Side-chain swaps in a minibinder for a glycoside hydrolase Ig-like domain

An arginine stands out in this site, a positive charge between two hydrophobic patches, at the start of a strand that pairs with the binder's own. The target is a bacterial glycoside hydrolase family 13 N-terminal Ig-like domain-containing protein, and the binder has 78 residues. All structures and binding effects here are computed, and none is measured at the bench.

Target: MELTAIYHRPESEYAYLYKEDQLHIRIRTKINDVQKVILHYGDPFIFIEDKYEAKKEMTKVTSDALFDYWQITVSVDFLRIQYLFELLDKEGKGIFM

Starting binder: LKHFNLENLHFFYMSIEQARKDAFRTIDFYKKGKISREEAKFLFIMIARAFRASGNIEEFYEIIKKYAPDFDIKELEQ

Backbone model:
Amino acid sequence: MELTAIYHRPESEYAYLYKEDQLHIRIRTKINDVQKVILHYGDPFIFIEDKYEAKKEMTKVTSDALFDYWQITVSVDFLRIQYLFELLDKEGKGIFM
Amino acid sequence: LKHFNLENLHFFYMSIEQARKDAFRTIDFYKKGKISREEAKFLFIMIARAFRASGNIEEFYEIIKKYAPDFDIKELEQ
Repeated sequence: MELTAIYHRPESEYAYLYKEDQLHIRIRTKINDVQKVILHYGDPFIFIEDKYEAKKEMTKVTSDALFDYWQITVSVDFLRIQYLFELLDKEGKGIFM
Repeated sequence: LKHFNLENLHFFYMSIEQARKDAFRTIDFYKKGKISREEAKFLFIMIARAFRASGNIEEFYEIIKKYAPDFDIKELEQ
């Protein structure tokens, strides 16, 4: 898995509000290098009453000659969100980023 | 999510106003003993990132100096 090809940045075209209550989250990987991308996300106030935690598989939405682009929309009303990516190769070996 | 390295965690706040409310909420919970010092530190680091991203980090530091002075600004610069 080519780590230098992996890219995400919050508050950019890789993480932005699409509608009032929808957040688009994107991550870039090397073309054909990553088999599955899972977003792990939740409320950083998980030890306080209004908490949540989830994981969802992201969708490869487009590719170019060098990269695959993965996206998910989080459609639940969140005041804030913490998140990280689980990237799985073709052998099912994973890293967190 | 607490067991992951902070360098791998990403944060997104829906607005700076929500981050400001959360700063005071965190201070209140900490002072009442509802969260530990380490839990408060984690939340302050996240909130500081939101204030920094919006160009308002000095407002956040003034809140900490006034209402949570047992936290050093340097320990919140992650």

Each round makes swaps in the parent sequence, the best binder so far, and is judged against it.

Round 1. The swaps are L1V and Y13K. Binder L1, at the N terminus, lies against target H40, Y41, Q82 and L84, with a backbone hydrogen bond to E53; binder Y13, on the strand, rests on the target arginine, R80. Predicted affinity is much lower. No reliable complex emerges. A lysine beside target R80 may be repelled, though neither swap is tested alone.

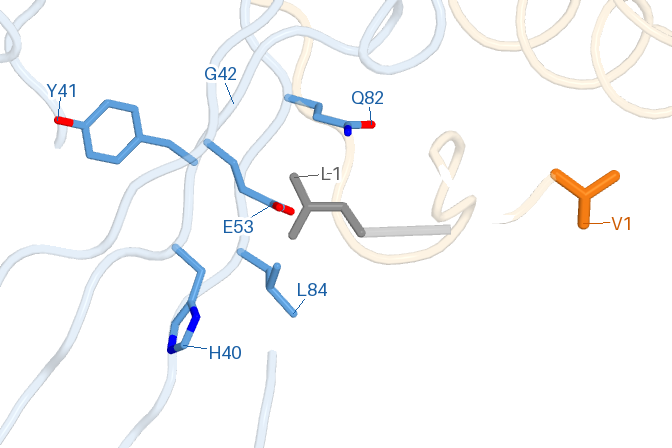
L1V overlaid on the parent pose near target H40, Y41, Q82 and L84, with the old side chain gray, the new one orange and target residues blue. In every panel, a dashed line is a polar contact in that particular model; the description keeps to bonds found in a majority of the models.

Round 2. D22Y replaces an aspartate in the binder's first helix that touches target F45 and forms a salt bridge with R80. The predicted effect is strongly negative, and the binder has no dependable placement. Losing the charge pair while adding a bulky ring probably upsets this junction.

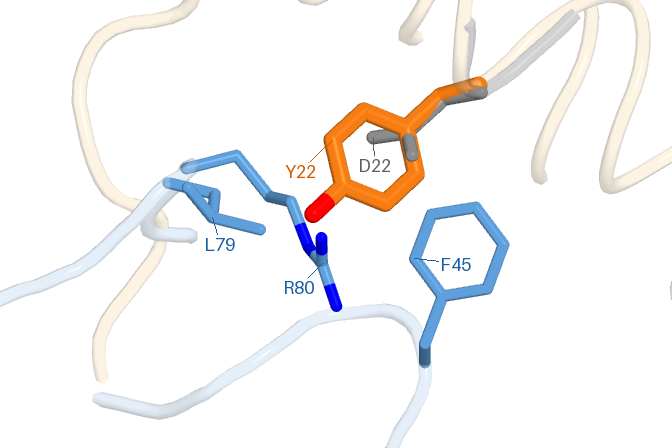
D22Y overlaid on the parent pose, with target F45, L79 and R80.

Round 3. F4Y and M14F alter loops on either side of the binder strand. Binder F4 contacts target L84 and F96, while binder M14 contacts target L17 and L79. The pair is predicted to be beneficial and enters the parent sequence. Binder Y4 keeps target L84 and hydrogen bonds to E53, which loses its bond to binder L1. Binder F14 retains the methionine's contacts, including a backbone bond to target L79, and adds D21, L23, V76 and R80. The ring plausibly fills this largely hydrophobic pocket better, but either swap could supply the gain.

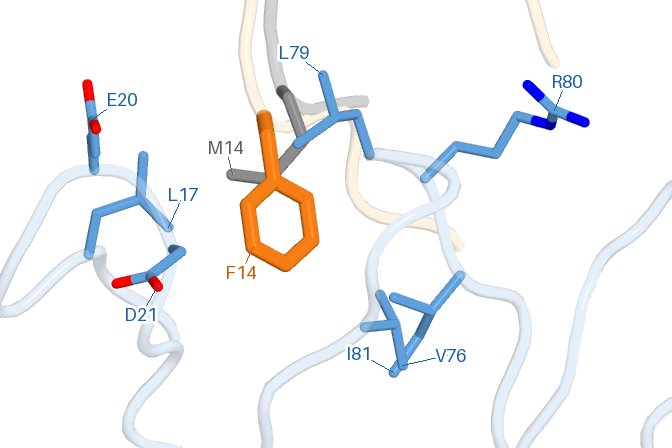
M14F among target L17, D21, V76, L79 and R80.

Round 4. L1M comes with T26E in the first helix. Binder L1 now only grazes target E53, as binder T26 does target F45. The variant is expected to be a weaker binder. The methionine finds no lasting partner, the glutamate meets target F45, and binder D22 loses its close packing against target R80. A second acid near binder D22 may disturb that arrangement.

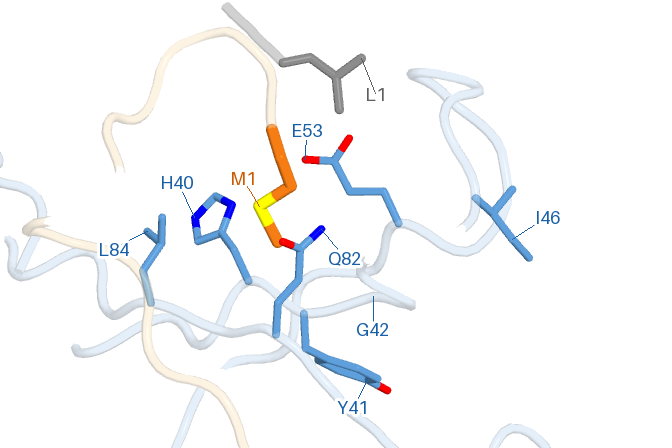
L1M with target H40, Y41, E53 and L84.

Round 5. F12W, Q18G, D22E and F42S go in together. Binder F12, on the strand, sits among target E11, A15, Y16, L17 and L23. In the helices, binder Q18 touches target L79, binder D22 pairs with target R80, and binder F42 brushes target P44 and Q82. The set is predicted to be severely damaging. No credible bound structure results; an oversized ring, a helix-loosening glycine or a displaced charge could each contribute.

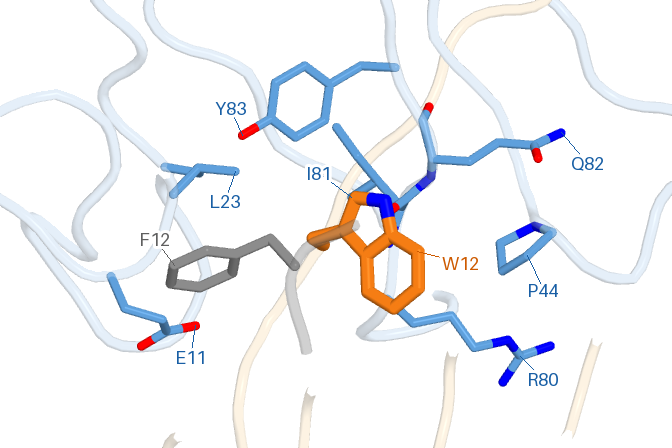
F12W overlaid on the parent pose, with target E11, L23, I81 and Y83.

Round 6. N8I changes a loop residue in faint contact with target Y83, L84, F96 and M97, and H10E a strand residue lying against target H8, Y83 and F85. Predicted affinity is lower. The isoleucine settles onto target L84, F96 and M97, while the glutamate keeps the backbone pairing with Y83 but leaves H8 and F85. That aromatic cluster may be a poor home for a carboxylate.

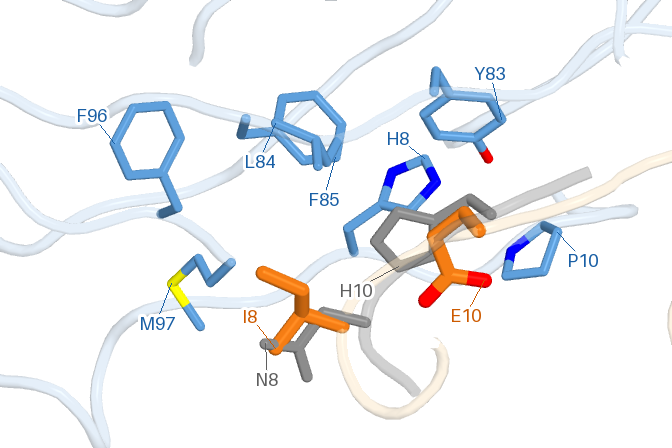
H10E and N8I with target H8, Y83, F85, F96 and M97.

Round 7. Y13E is paired with I35V. Binder Y13 leans on target R80, and binder I35, in a loop between helices, on target I48. The swaps are predicted to be highly deleterious, leaving the binding mode uncertain. An opposite charge beside target R80 apparently cannot stand in for the ring, although I35V may share the cost.

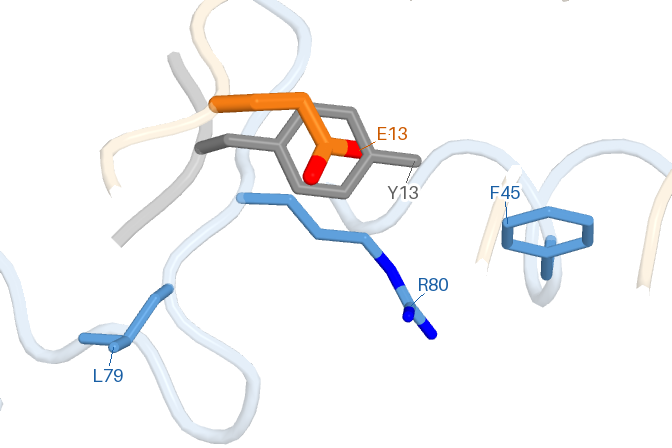
Y13E with target F45, L79 and R80.

Round 8. The swaps are L9V, F12I, F14L and Q18M. Binder L9, just before the strand, skims target Q82, Y83 and L84; binder F12 and F14 share target L17 and L23; binder Q18 meets target L79. This is expected to be a much weaker binder. The valine touches target Q82 and the methionine keeps L79, but the isoleucine turns toward P10 and Y83 and the leucine reaches only V76 and L79. Backbone pairing survives, so withdrawal from target L17 and L23 is the likely cost.

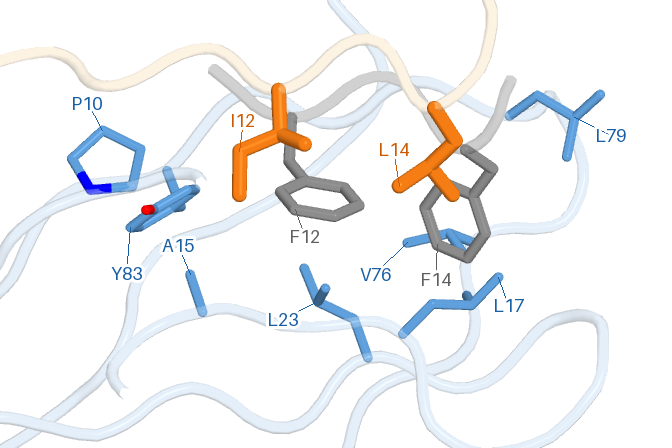
F12I and F14L with target P10, L17, L23, V76, L79 and Y83.

Round 9. Y13V replaces the binder ring beside target R80, and F42L a second-helix residue in light contact with target P44 and Q82. Predicted affinity is far lower, with no well-defined complex. Valine generally suits strands, so the problem may be its short reach toward the arginine, or an effect of F42L on the binder's fold.

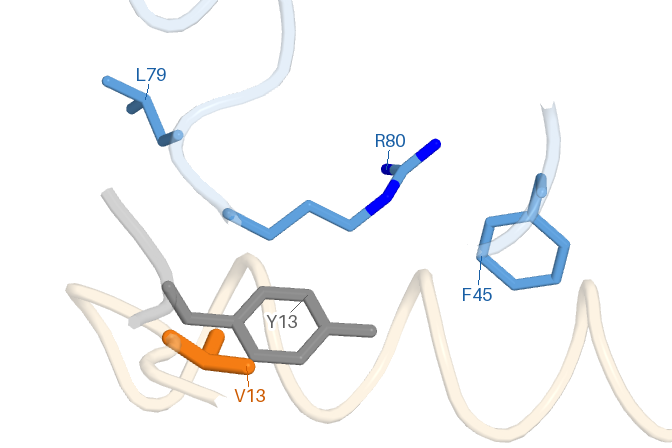
Y13V with target F45, L79 and R80.

Round 10. L9H accompanies R25M. Binder L9 lies loosely by target Q82, Y83 and L84. Binder R25, in the first helix, touches target F45 and forms a salt bridge with E49, but sits near the like-charged R80. The pair is predicted to be neutral and is not kept. The histidine hydrogen bonds to target Y52 and Q82, and the methionine stays on F45. New bonds and relieved repulsion may offset the lost salt bridge.

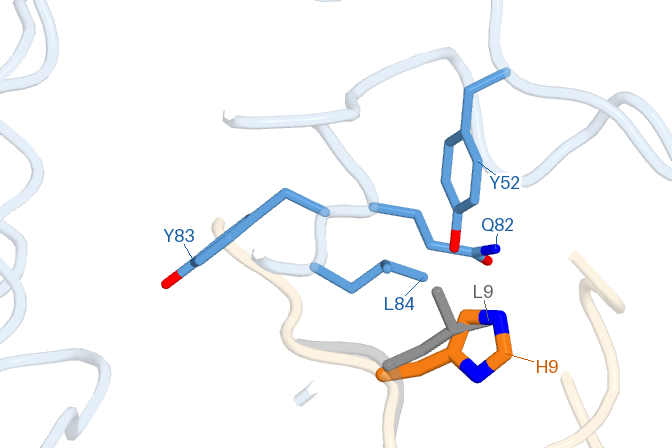
L9H with target Y52, Q82, Y83 and L84.

Round 11. Y13D alone replaces the tyrosine resting on target R80. The predicted effect is large and negative. The aspartate touches target L79 and makes a backbone hydrogen bond to R80, but the binder shifts, and its H10 loses target H8, F85 and the backbone pairing with Y83. Since lysine, glutamate and valine also appear in poorly ranked variants, a ring laid along the arginine probably helps hold the strand in place.

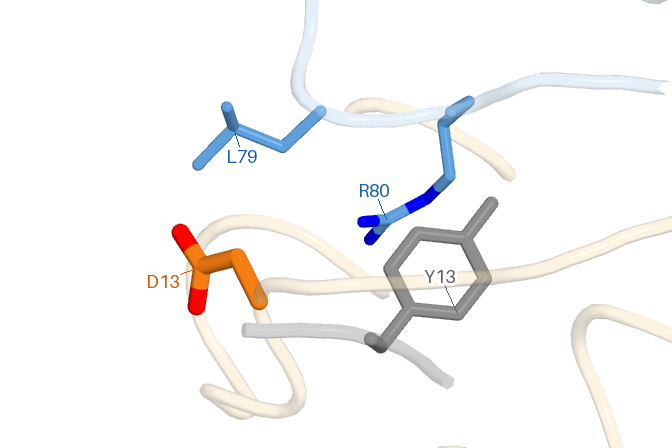
Y13D with target L79 and R80, the parent binder overlaid on the new pose.

Round 12. F12I and F14M replace the binder rings that share target L17 and L23. The combination is predicted to be deleterious. The isoleucine again moves to target P10 and Y83, while the methionine keeps L17, V76, L79 and R80 but misses D21 and L23. Both backbone bonds remain, which suggests that the loss comes from a less completely filled pocket.

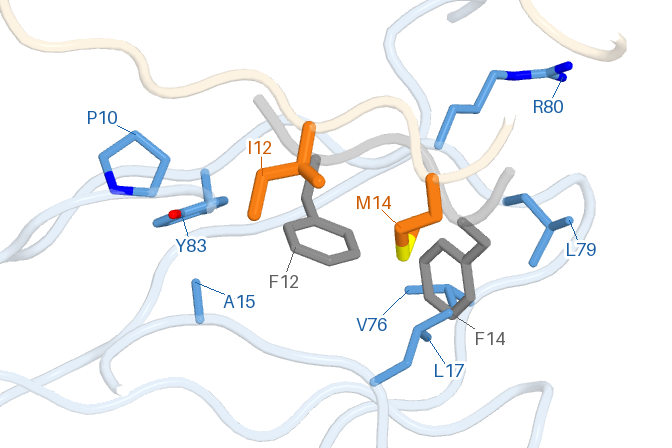
F14M and F12I with target P10, L17, V76, L79 and Y83.

Round 13. D22S changes the binder aspartate that touches target F45 and pairs with R80. Predicted affinity is lower. The serine still reaches target F45 but no longer engages R80. This single swap supports a role for the salt bridge, and its smaller penalty than D22Y suggests that bulk adds a separate cost.

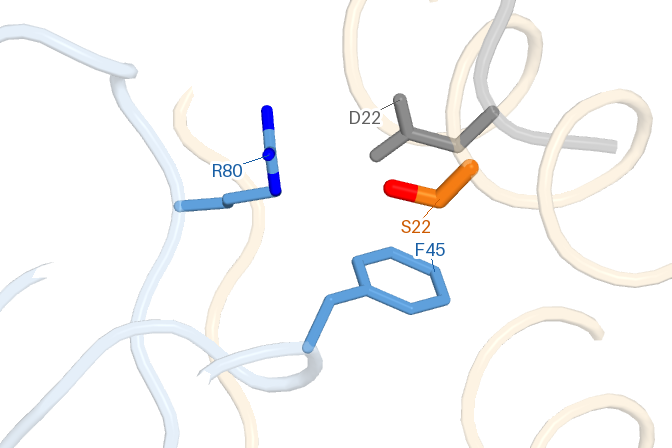
D22S with target F45 and R80.

Round 14. The swaps are N8Q, L9V, E39Q and E58G. Binder N8 and L9 make glancing contacts around target Y83 and L84. Binder E39, in the second helix, touches target F47, and binder E58, in the third, has no persistent target partner. The set is predicted to be advantageous, and all four join the parent sequence. Binder Q8 hydrogen bonds to the backbone of target F96 and touches M97, binder V9 meets target Q82, and binder Q39 stays on target F47. A better-seated loop is a plausible reason, though no swap is isolated.

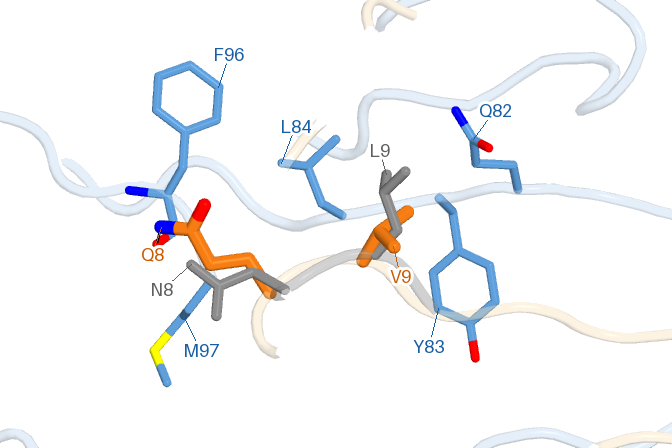
N8Q and L9V with target Q82, Y83, L84, F96 and M97.

Round 15. M46H alters a second-helix residue lying against target P44 and F45. Predicted affinity is higher, and the swap is carried forward. The histidine itself makes no lasting target contact. Elsewhere, binder Q8, F11 and F29 gain contacts with target F96, P44 and F45, respectively. The interface may settle differently, but the contacts do not directly explain the gain.

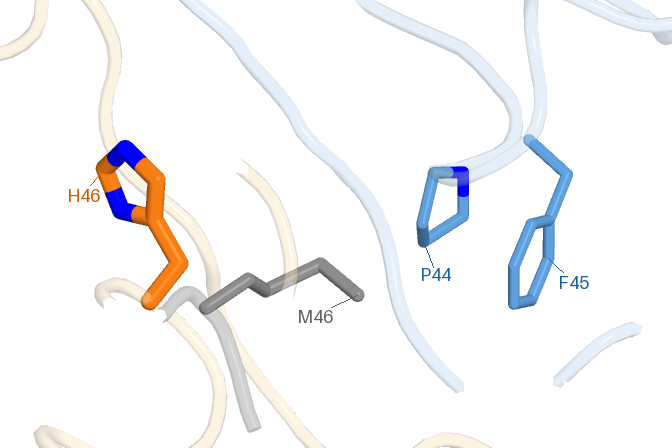
M46H with target P44 and F45.

Round 16. H10F, D22M, I35F and L43F are combined. Binder H10 sits among target H8, P10, Y83 and F85, binder D22 pairs with target R80, and binder I35 and L43 both touch target F47. The result is expected to be a far weaker binder, and it cannot be placed reliably. Removing the aspartate is a likely contributor, given rounds 2 and 13, and the added rings may crowd the interface.

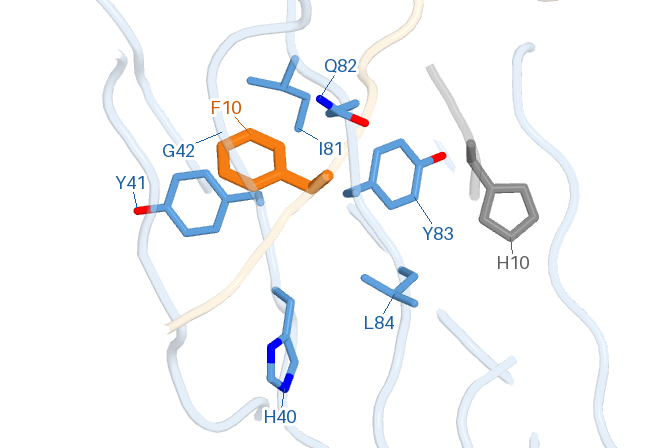
H10F overlaid on the parent pose, with target H40, Y41, Q82, Y83 and L84.

Round 17. V9Q replaces a loop valine now only lightly touching target Q82, Y83 and L84. The swap is predicted to be very damaging. The glutamine hydrogen bonds to target Q82 and binder R25 gains a salt bridge with target E49, yet binder Q39 and L43 both lose target F47. Histidine here also bonds to target Q82 in the neutral round 10, so polarity alone is an unlikely cause, and the size of the loss remains unexplained.

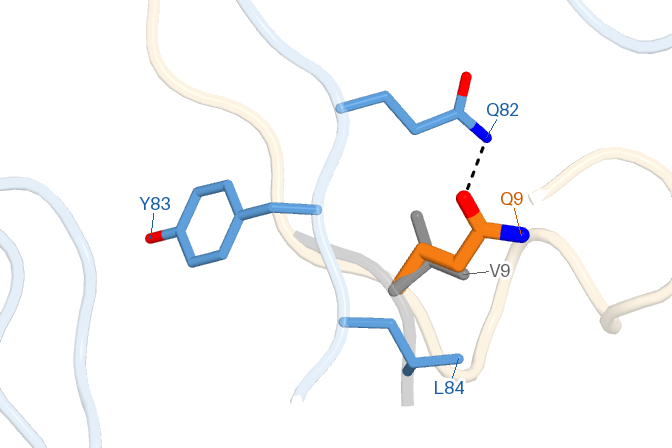
V9Q with target Q82, Y83 and L84.

Round 18. The swaps are Q8N, F11T, F12I and F29L. Binder Q8 bonds to target F96, binder F11 covers target P44 and Q82, binder F12 occupies the pocket by target A15, L17 and L23, and binder F29 touches target F45 and I48. The predicted effect is negative. The asparagine keeps the bond to target F96, the threonine bonds to Q82 but leaves P44, and the leucine loses I48. The isoleucine once more trades the pocket for target P10 and Y83. Reduced aromatic coverage probably accounts for the decline.

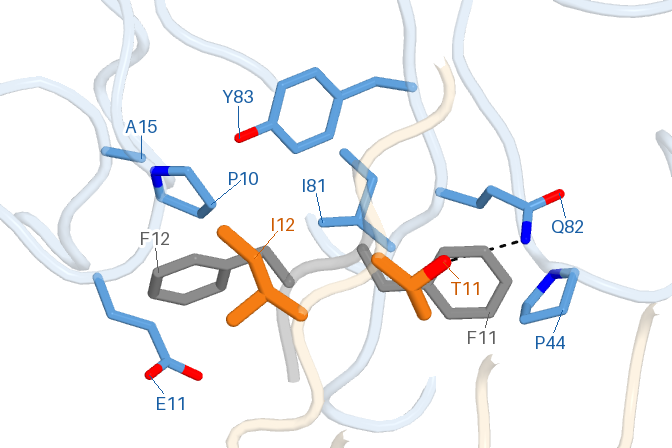
F12I and F11T with target P10, E11, P44, Q82 and Y83.

The best design overall comes from round 15 and carries F4Y, N8Q, L9V, M14F, E39Q, M46H and E58G. Its predicted affinity is much higher than that of the start, and its interface is modelled with confidence.

Final binder: LKHYNLEQVHFFYFSIEQARKDAFRTIDFYKKGKISREQAKFLFIHIARAFRASGNIGEFYEIIKKYAPDFDIKELEQ

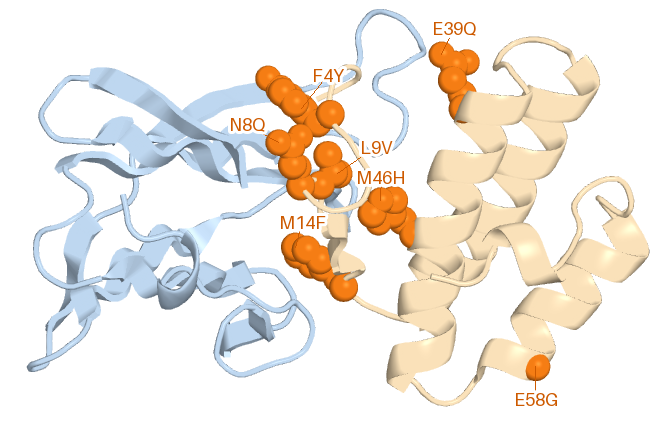
The whole final complex, with the target pale blue, the binder pale orange and side chains that differ from the start as orange spheres.

The predictions favor a binder whose backbone at positions 10, 12 and 14 pairs with target Y83, I81 and L79, with rings along that stretch. Binder H10 suits the cluster of target H8, Y83 and F85, and binder F12 and F14 fill the hydrophobic pocket around target L17 and L23, although these preferences rest on combined swaps. Single swaps support giving target R80 both a ring, binder Y13, and a short acid, binder D22.

Around that core, the favored design covers target F45, F47 and I48 with hydrophobic side chains at binder positions 29, 35 and 43, and reaches the backbone of target F96 with an amide at position 8. The predictions also prefer histidine to methionine at binder position 46, and valine to glutamine at 9. They argue against smaller aliphatic side chains at 12 and 14, charged or short ones at 13, and loss of the aspartate at 22. An added hydrogen bond is not by itself a sign of higher predicted affinity.